# Minibinder mutations against tail assembly chaperone gp38

The target was tail assembly chaperone gp38 from Enterobacterales.

Target sequence: MKFVNAKIYRPNERKFGEDAIYFISADGEDWYDSYGKFSQQYKLCIEPDSGVVRSVSEDAGRLYPAGFTVVEVDQLPDGFSIDGNWCYADGHVIKRMPTQEELIAQAERQKQTLLTAAANAIAPLQDAVDIGDATPEEVARLQDWKAFRVAVSRVNTAEVPVLFPNIPENR

Starting binder sequence: MSKKTEHMFGGRLVVIEFISPGRYRFTAYAYKNGKEDKLLAEKEIEVDNSELINPELHKYIREFFKLLQ

Computed backbone of the complex, before any changes:
């Protein structure tokens, strides 16, 4: 059973009072007449266009359907959550494929993580050099981290998939 | 028994926990790195849950969402 493209509305006959929130499907069905017809274990609010799962309940009455399509399944995949990485398609919940924009954003976050790690590793090594107290091993590590940081800074995250250089090994 | 309902609302995880007939606990978390993070709000509510259909719950859900904005 599906409750397609639910919206808040004001029915002519408000059975549960003026203050209750009423929902209508694209097919003209009222939510309160409909949600008792679900029979599968899990009820999901999904984004109508993408199918991304935004809510999950075993009790449809606890869902807030406005802005969603409500669907049902008997099983959820291992590792399922409402983190935006799961979609409903053809009666099943499956892993969502990231969009190009999301892949670019993910690559940019990884780039910033690596630049931060390099900065944190470089700072004490650079201090040791600056005060004239660096060992030959510290100088070599400093050079390795600086080369890594330069290589990471040059990665073009607008062209996915990206390949980042390997983090330097401790010596 | 699953007693929990989860909503992702505006980058926040909202959990509705069934305690007993007519009694629910609402909890909101910041959501970061694929999991709940900081507790933002918590509230217990009581509604008339003697019927199969309970529209009062939706009013409390909407009010709780507004509290998070």
């Amino acid at each position: 059973m599906k409750f397609v493209n639910a919206k808040i509305y004001r029915p002519n006959e408000r059975k549960f009072g003026e203050d209750a929130i009423y929902f209508i499907s694209a097919d003209g069905e009222d939510w309160y007449d409909s949600y008792g017809k679900f029979s599968q274990q899990y009820k999901l609010c999904i984004e109508p266009d993408s199918g991304v799962v935004r809510s999950v309940s075993e009790d449809a009455g606890r869902l807030y359907p406005a802005g969603f399509t409500v669907v049902e399944v008997d099983q959820l995949p291992d590792g399922f959550s409402i983190d935006g990485n799961w979609c409903y398609a053809d009666g099943h919940v499956i892993k969502r494929m990231p969009t190009q924009e999301e892949l670019i954003a993910q690559a940019e976050r990884q780039k910033q993580t690596l630049l931060t790690a390099a900065a944190n590793a470089i700072a004490p090594l650079q201090d040791a050099v600056d005060i004239g107290d660096a060992t030959p091993e510290e100088v070599a590590r400093l050079q390795d981290w600086k080369a890594f940081r330069v290589a990471v800074s040059r990665v073009n995250t607008a062209e996915v998939p990206v390949l980042f250089p390997n983090i330097p090994e401790n010596r | 028994m699953s007693k929990k309902t989860e909503h992702m609302f505006g980058g926040r995880l909202v959990v509705i926990e069934f305690i007993s007939p007519g009694r629910y606990r609402f909890t909101a978390y910041a959501y970061k790195n694929g999991k709940e993070d900081k507790l933002l709000a918590e509230k217990e509510i009581e509604v008339d849950n003697s019927e199969l259909i309970n529209p009062e719950l939706h009013k409390y859900i909407r009010e709780f969402f507004k509290l998070l904005q």

All structures and binding outcomes here were predicted by computation, and none was measured in an assay.

## Design 1: L13M and L57V

The starting binder served as the first reference. Its L13, in the second strand, packed against target I82, and its helical L57 lay against target R62. With both mutated, the design ranked far worse. No reliable binding pose emerged, so the new contacts could not be read. Either leucine may have supplied a shape that its replacement could not match.

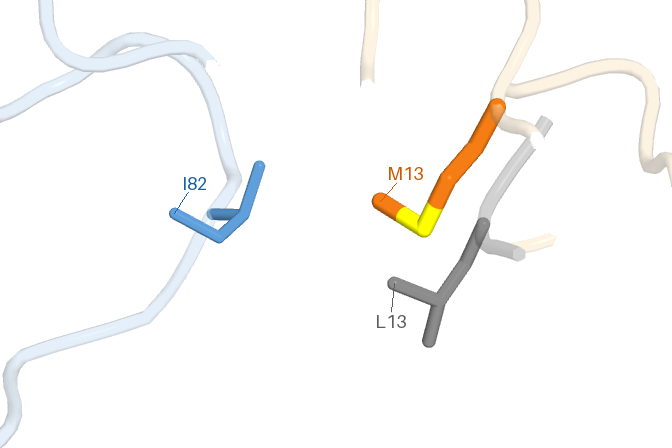
L13M beside target I82, with the old side chain in gray, the new one in orange and target residues in blue. Dashes in these pictures mark polar contacts in a single prediction; some don't hold up in repeat predictions, and the text doesn't count them.

## Design 2: H7T and M8K

Both mutations fell in the binder's first strand. H7 hydrogen-bonded to target S55 and packed against S55 and L63, while M8 paired its backbone with target R54 and touched I82. Predicted affinity decreased. The hydrogen bonds survived, but T7 no longer reached L63 and K8 lost I82. Placing a charge where methionine had covered a hydrophobic residue was a plausible cost, though neither mutation was tested alone.

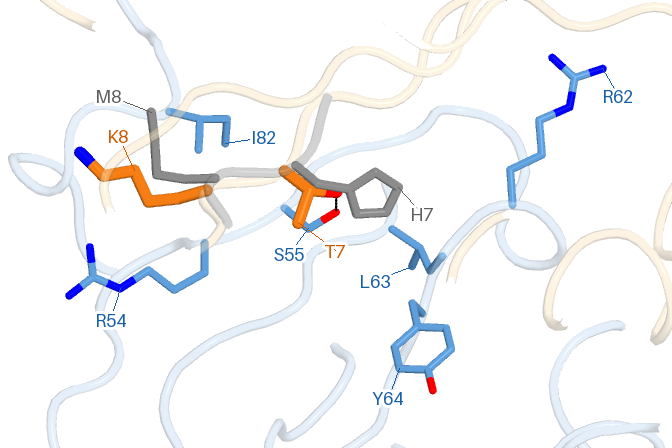
H7T and M8K near target R54, S55, L63 and I82.

## Design 3: E6L

Binder E6, also in the first strand, paired its backbone with target V56 and rested against I82. The mutant was expected to be a much stronger binder and became the reference. L6 kept the backbone pairing and packed against both V56 and I82. Leucine probably suited these two hydrocarbon side chains better than a carboxylate, which is costly to withdraw from water. The gain came even though binder F18 lost its packing on target R62.

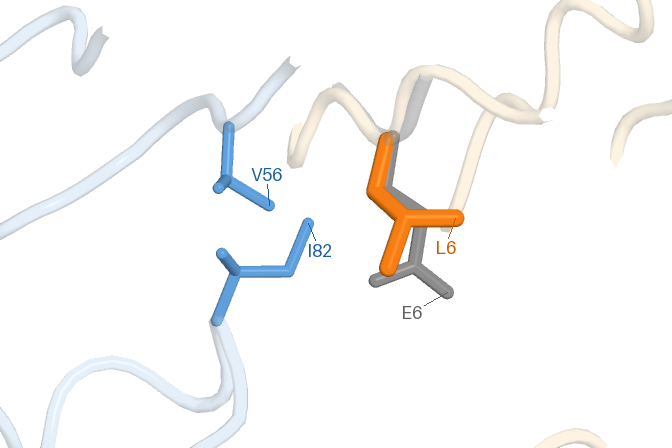
E6L beside target V56 and I82.

## Design 4: S2K and H7I

In the reference, loop residue S2 made a backbone hydrogen bond to target R62. Binder H7 hydrogen-bonded to target S55 and the backbone of R62, and packed against S55 and L63. The predicted effect was positive, and both mutations were carried forward.

K2 added a backbone hydrogen bond to target E58, whereas I7 only grazed the target. The histidine's contacts were therefore dispensable in this combination. Lysine may have complemented the acidic E58, and isoleucine may have favored the strand conformation, but the credit could not be divided.

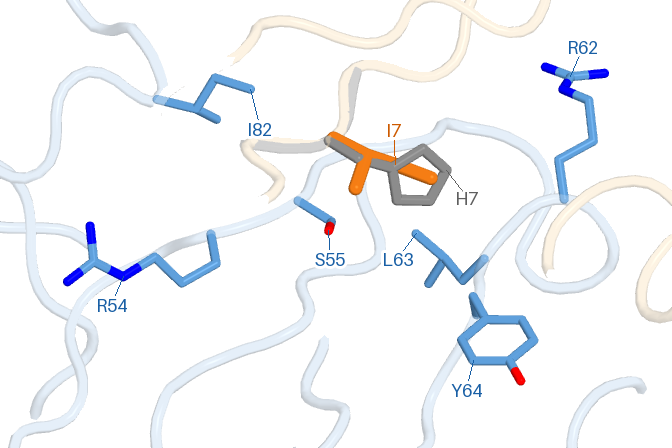
H7I near target R54, S55, R62 and I82.

## Design 5: M1Q and L6A

The binder's N-terminal M1 packed on target V56, and L6 covered V56 and I82. Predicted affinity fell sharply. Q1 found no stable contact, and A6 kept its backbone pairing and I82 but no longer packed on V56. Binder K2 and T5 also lost hydrogen bonds to target R62. Together, the mutations stripped hydrophobic cover from V56, which likely explained much of the loss.

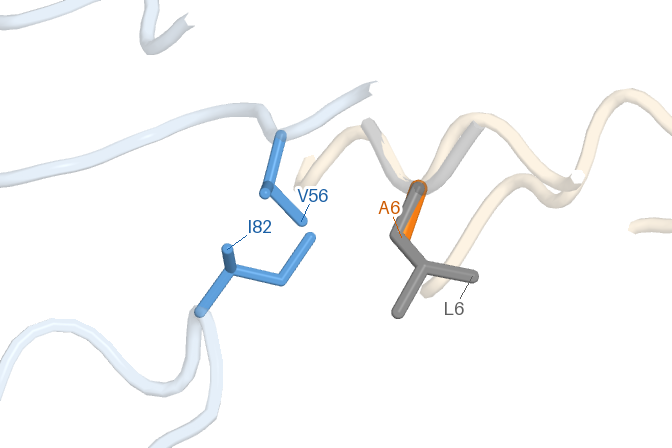
L6A with target V56 and I82.

## Design 6: L57V

Binder L57, which packed from the helix against target R62, was now mutated alone. This design ranked far below the reference. V57 scarcely reached R62, binder K2 and T5 lost their hydrogen bonds to that arginine, and binder I53 came off target Y32. Valine is shorter and less favorable in helices, so it may have unsettled the packing around R62. This mutation could have been enough to account for design 1.

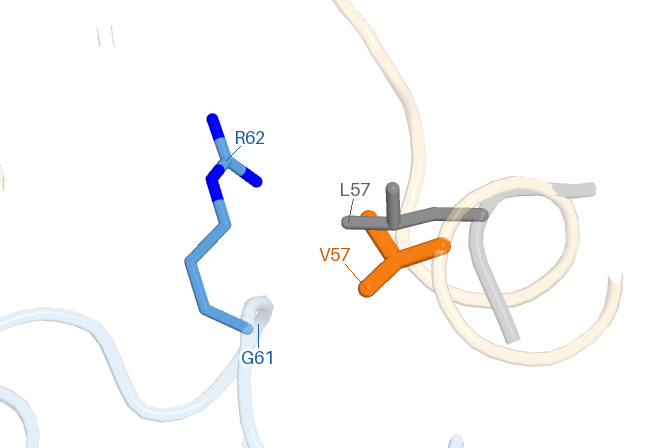
L57V next to target G61 and R62.

## Design 7: L6M and I7V

Binder L6 lay against target V56 and I82, while I7 only brushed R54, S55, R62 and I82. The ranking was essentially unchanged, and the reference was kept. M6 reproduced the leucine's contacts, and V7 remained marginal, near R54 and S55. Methionine apparently offered a comparable nonpolar surface, while position 7 had little packing to lose.

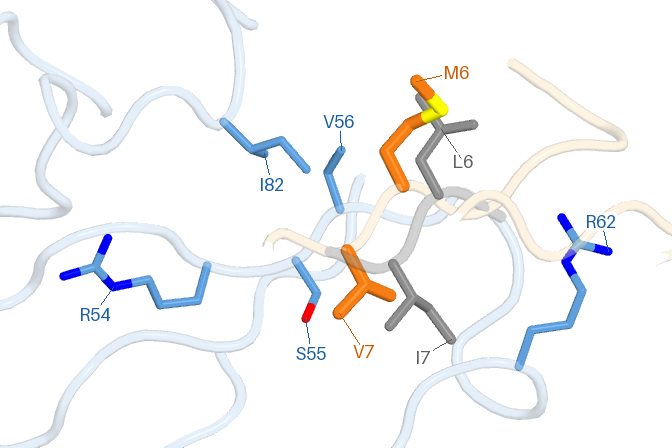
L6M and I7V among target R54, S55, V56, R62 and I82.

## Design 8: K4Q and F65D

Binder K4 made only glancing contact with target V56, S57 and R62, whereas the helical F65 packed against target Y64. The predicted effect was strongly negative, and the complex could not be modelled with confidence. F65D was the likelier cause, since it exchanged an aromatic partner of Y64 for a small, charged side chain, but its effect was not isolated.

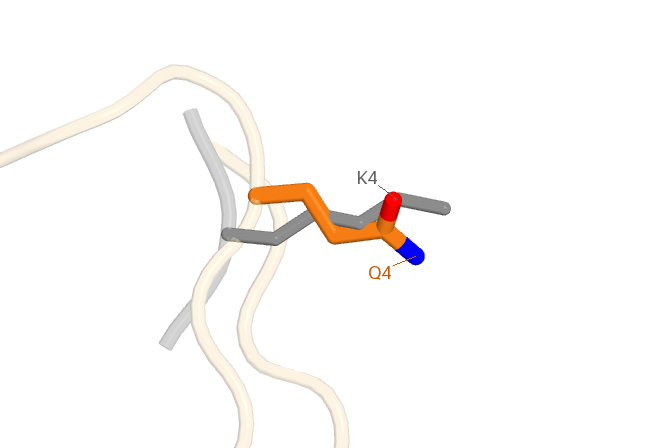
K4Q overlaid on the reference pose, with no target residue close enough to be drawn.

## Design 9: L6E

This mutation restored the original glutamate in place of binder L6, which packed on target V56 and I82. A weaker binder was predicted. E6 retained the backbone pairing and the I82 contact but lost packing on V56, and binder T5 lost its hydrogen bond to target R62. The reversal supported the inference from design 3 that this site preferred a nonpolar side chain.

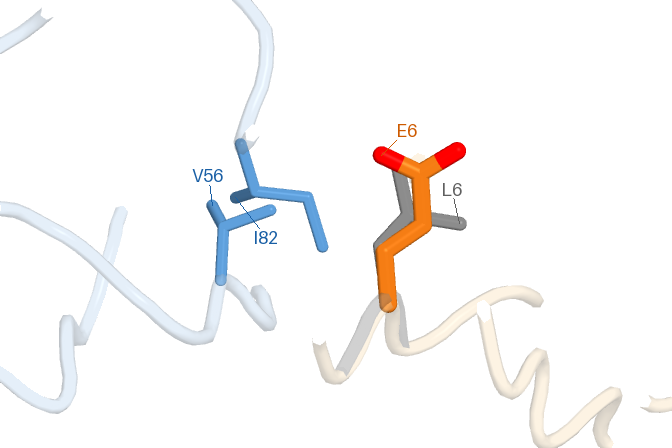
L6E beside target V56 and I82.

## Design 10: K2R

Binder K2 formed backbone hydrogen bonds with target E58 and R62. Predicted affinity held about level, so lysine stayed. R2 made the same bonds, as might be expected when the interaction involves the backbone and the charge is conserved.

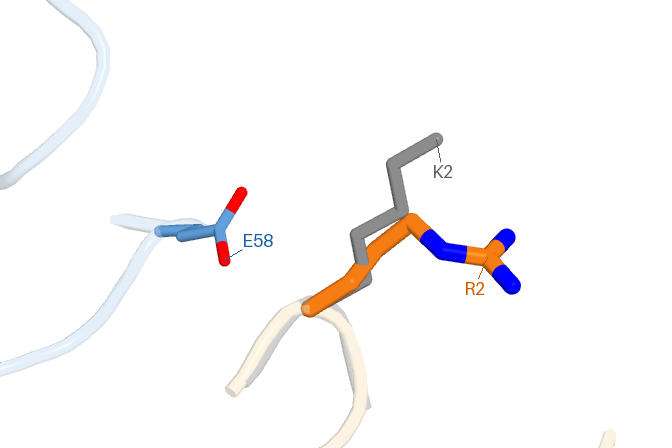
K2R near target E58.

## Design 11: L6R and F18Y

Binder L6 covered target V56 and I82, and F18, in the second strand, lay at the fringe of target R62. The pair ranked much worse and yielded no dependable pose. A charged arginine on the hydrophobic patch was a likely liability, in keeping with the glutamate result. The added hydroxyl of Y18 could also have contributed.

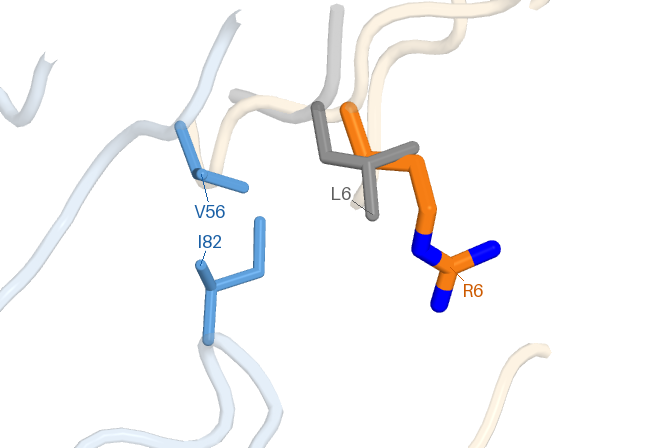
L6R overlaid on the reference pose, beside target V56 and I82.

## Design 12: M1H and P55T

Binder M1 touched target V56, and P55, near the start of the helix, packed against target F16 and Y32. A large decrease in affinity was predicted. H1 had no lasting contact, and binder K2 and T5 lost their hydrogen bonds to the target. T55 still touched F16 and Y32 and added A20, so lost packing at that position was no explanation. The loosened N-terminus or the loss of proline's rigidity may have been responsible.

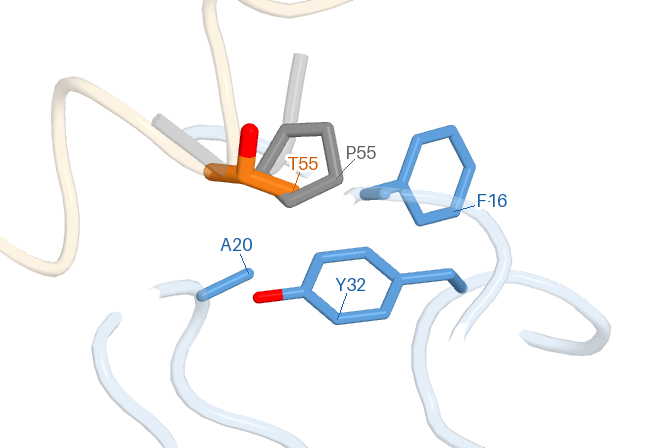
P55T among target F16, A20 and Y32.

## Design 13: F18M

Binder F18 made only faint contact with target R62 in this reference. The predicted effect was neutral, and the mutation was not kept. M18 was similarly peripheral, suggesting that another hydrophobic residue could serve while the ring contributed little to the interface.

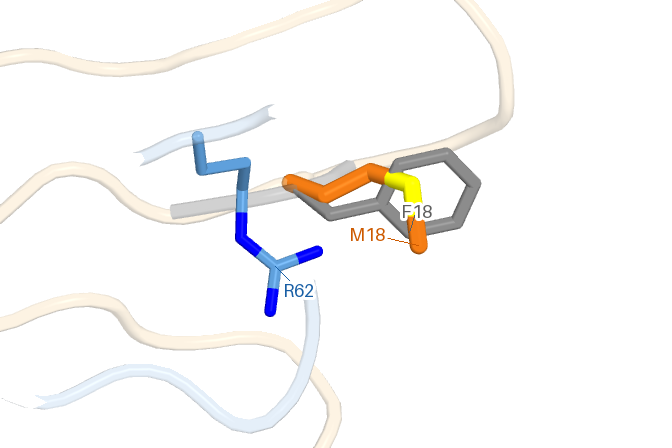
F18M near target R62.

## Design 14: K2M and L6W

Binder K2 made backbone hydrogen bonds to target E58 and R62, and L6 packed on V56 and I82. This variant was expected to bind more weakly. M2 and W6 preserved all of those contacts, leaving no obvious explanation. Tryptophan may have been too bulky for the patch, or the positive charge near E58 may have mattered.

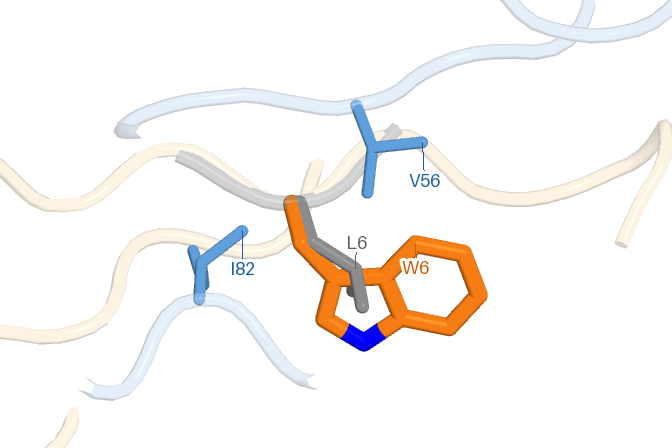
L6W against target V56 and I82.

## Design 15: I53V

Binder I53, in the loop before the helix, packed against target F16, Y32 and Y35. The design ranked about even with the reference, which was retained. V53 reached the same aromatic residues, so the extra carbon of isoleucine appeared unnecessary.

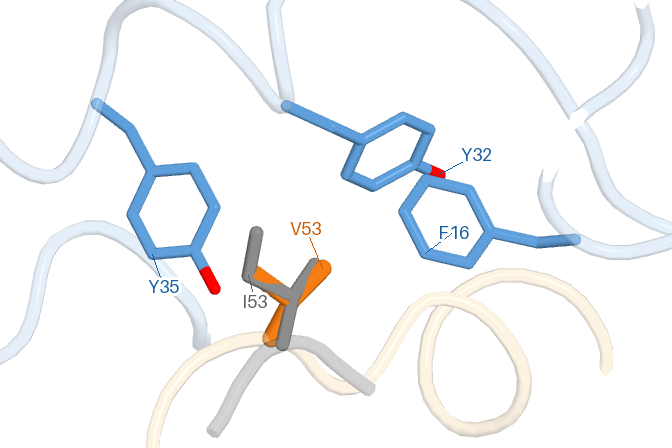
I53V with target F16, Y32 and Y35.

## Design 16: K59A

The binder's helical K59 lightly touched target D19 and I21. Predicted affinity showed no clear change, and the mutation was set aside. A59 remained at the margin of the same residues. Any attraction between the lysine and D19 was probably small, as is common for charges exposed to water.

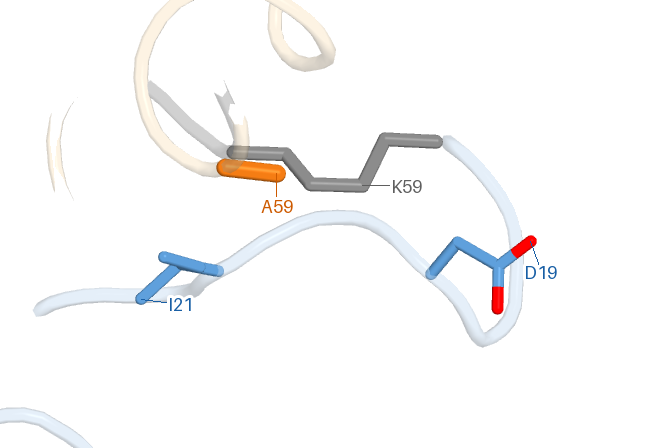
K59A near target D19 and I21.

## Design 17: K4R and N54Y

Binder K4 skimmed target V56, S57 and R62, and N54, at the start of the helix, was just within reach of target Y35. Predicted affinity increased, and this design became the reference.

R4 stayed peripheral, but Y54 packed against target Y35, D59, G61 and R62 and hydrogen-bonded to D59. Binder F18 also regained its packing on target R62, although T5 lost a hydrogen bond there and I53 left target Y32. Tyrosine offers both a broad ring and a polar tip, which plausibly suited this mixed surface. The contacts pointed to N54Y, but it was not tested apart from K4R.

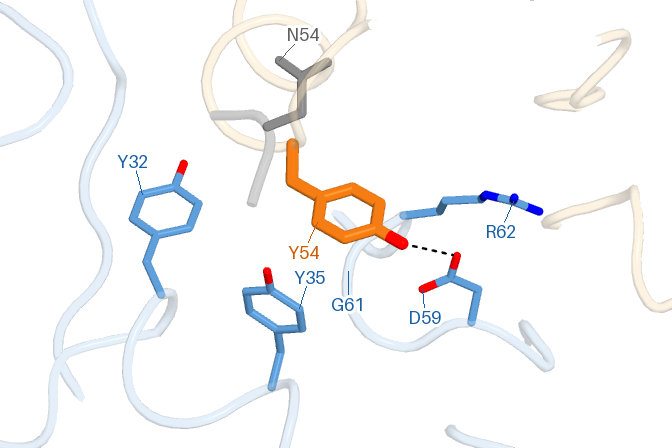
N54Y among target Y32, Y35, D59, G61 and R62.

## Design 18: P55E and F65Y

Binder P55 sat against target F16 and Y32, and F65 against target Y64. The mutant ranked far worse, with no credible pose to inspect. Glutamate brought a charge to an aromatic surface and removed proline's constraint, while tyrosine added a hydroxyl that may have fitted poorly. Either could have caused the decline.

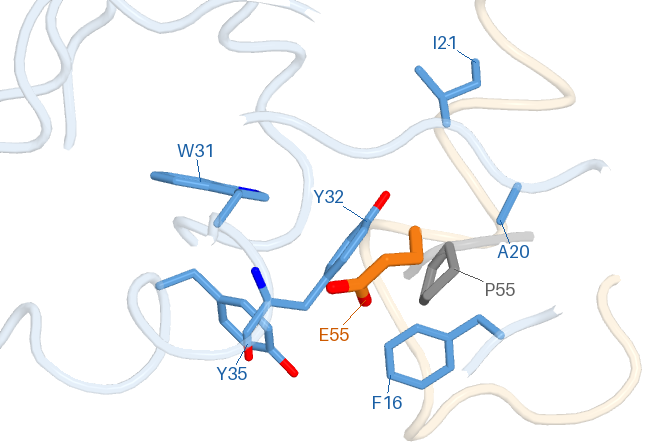
P55E overlaid on the reference pose, near target F16, A20, I21, W31, Y32 and Y35.

## Design 19: F18M

The mutation from design 13 was repeated in the new reference, where binder F18 packed against target R62. Its predicted effect was negative. M18 hardly touched R62, binder K2 lost its backbone hydrogen bond to that residue, and binder M1 came off target E58. The ring probably mattered more once it lay against the arginine, which would explain why the same mutation had earlier been neutral.

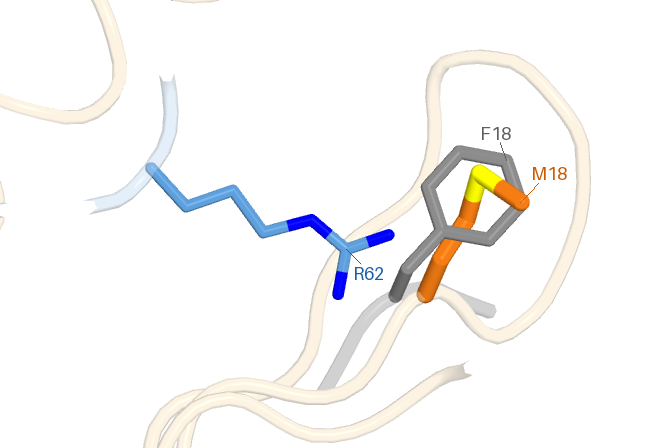
F18M beside target R62.

## What the predictions favor

Design 17 was the best overall, carrying S2K, K4R, E6L, H7I and N54Y. It ranked far better than the starting binder, and its interface was predicted with confidence.

Final binder sequence: MKKRTLIMFGGRLVVIEFISPGRYRFTAYAYKNGKEDKLLAEKEIEVDNSELIYPELHKYIREFFKLLQ

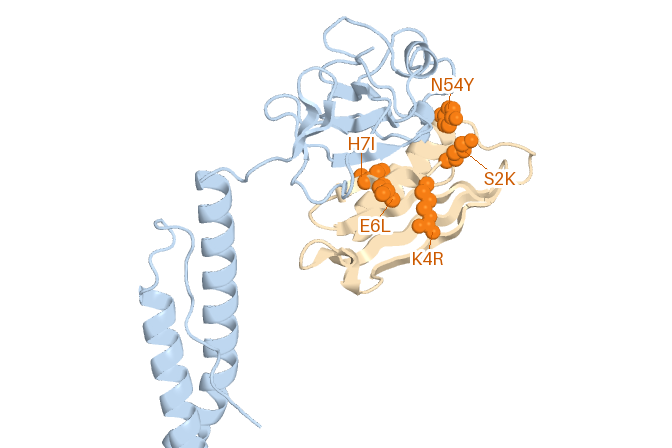
The final complex, with the target in pale blue, the binder in pale orange and the side chains that differ from the start as orange spheres.

The predictions favored a binder strand paired through the backbone of positions 6 and 8 with target V56 and R54, together with nonpolar cover for V56 and I82. The clearest preference was a medium-sized hydrophobic residue at binder position 6, leucine or probably methionine. Binder M1, M8 and L13 extended that cover, though they were mutated only in pairs.

Around target R62, the predictions favored leucine at binder position 57 and, in the final context, phenylalanine at 18. The best design also had lysine or an apparently equivalent basic residue at position 2, near target E58, and tyrosine at 54, reaching target Y35 and D59. Along the helix, binder P55 met target F16 and Y32, and binder F65 met target Y64. Every design that replaced either ranked far worse, always with a second mutation present. Binder H58 hydrogen-bonded to target Y32 and the backbone of G61 and L63, but was never varied.

Binder positions 7, 53 and 59 tolerated smaller side chains. The changes to avoid, according to these predictions, were valine at 57, glutamate at 6 and, less certainly, very small or bulky residues at 6 or any new charge facing the target's hydrophobic and aromatic patches.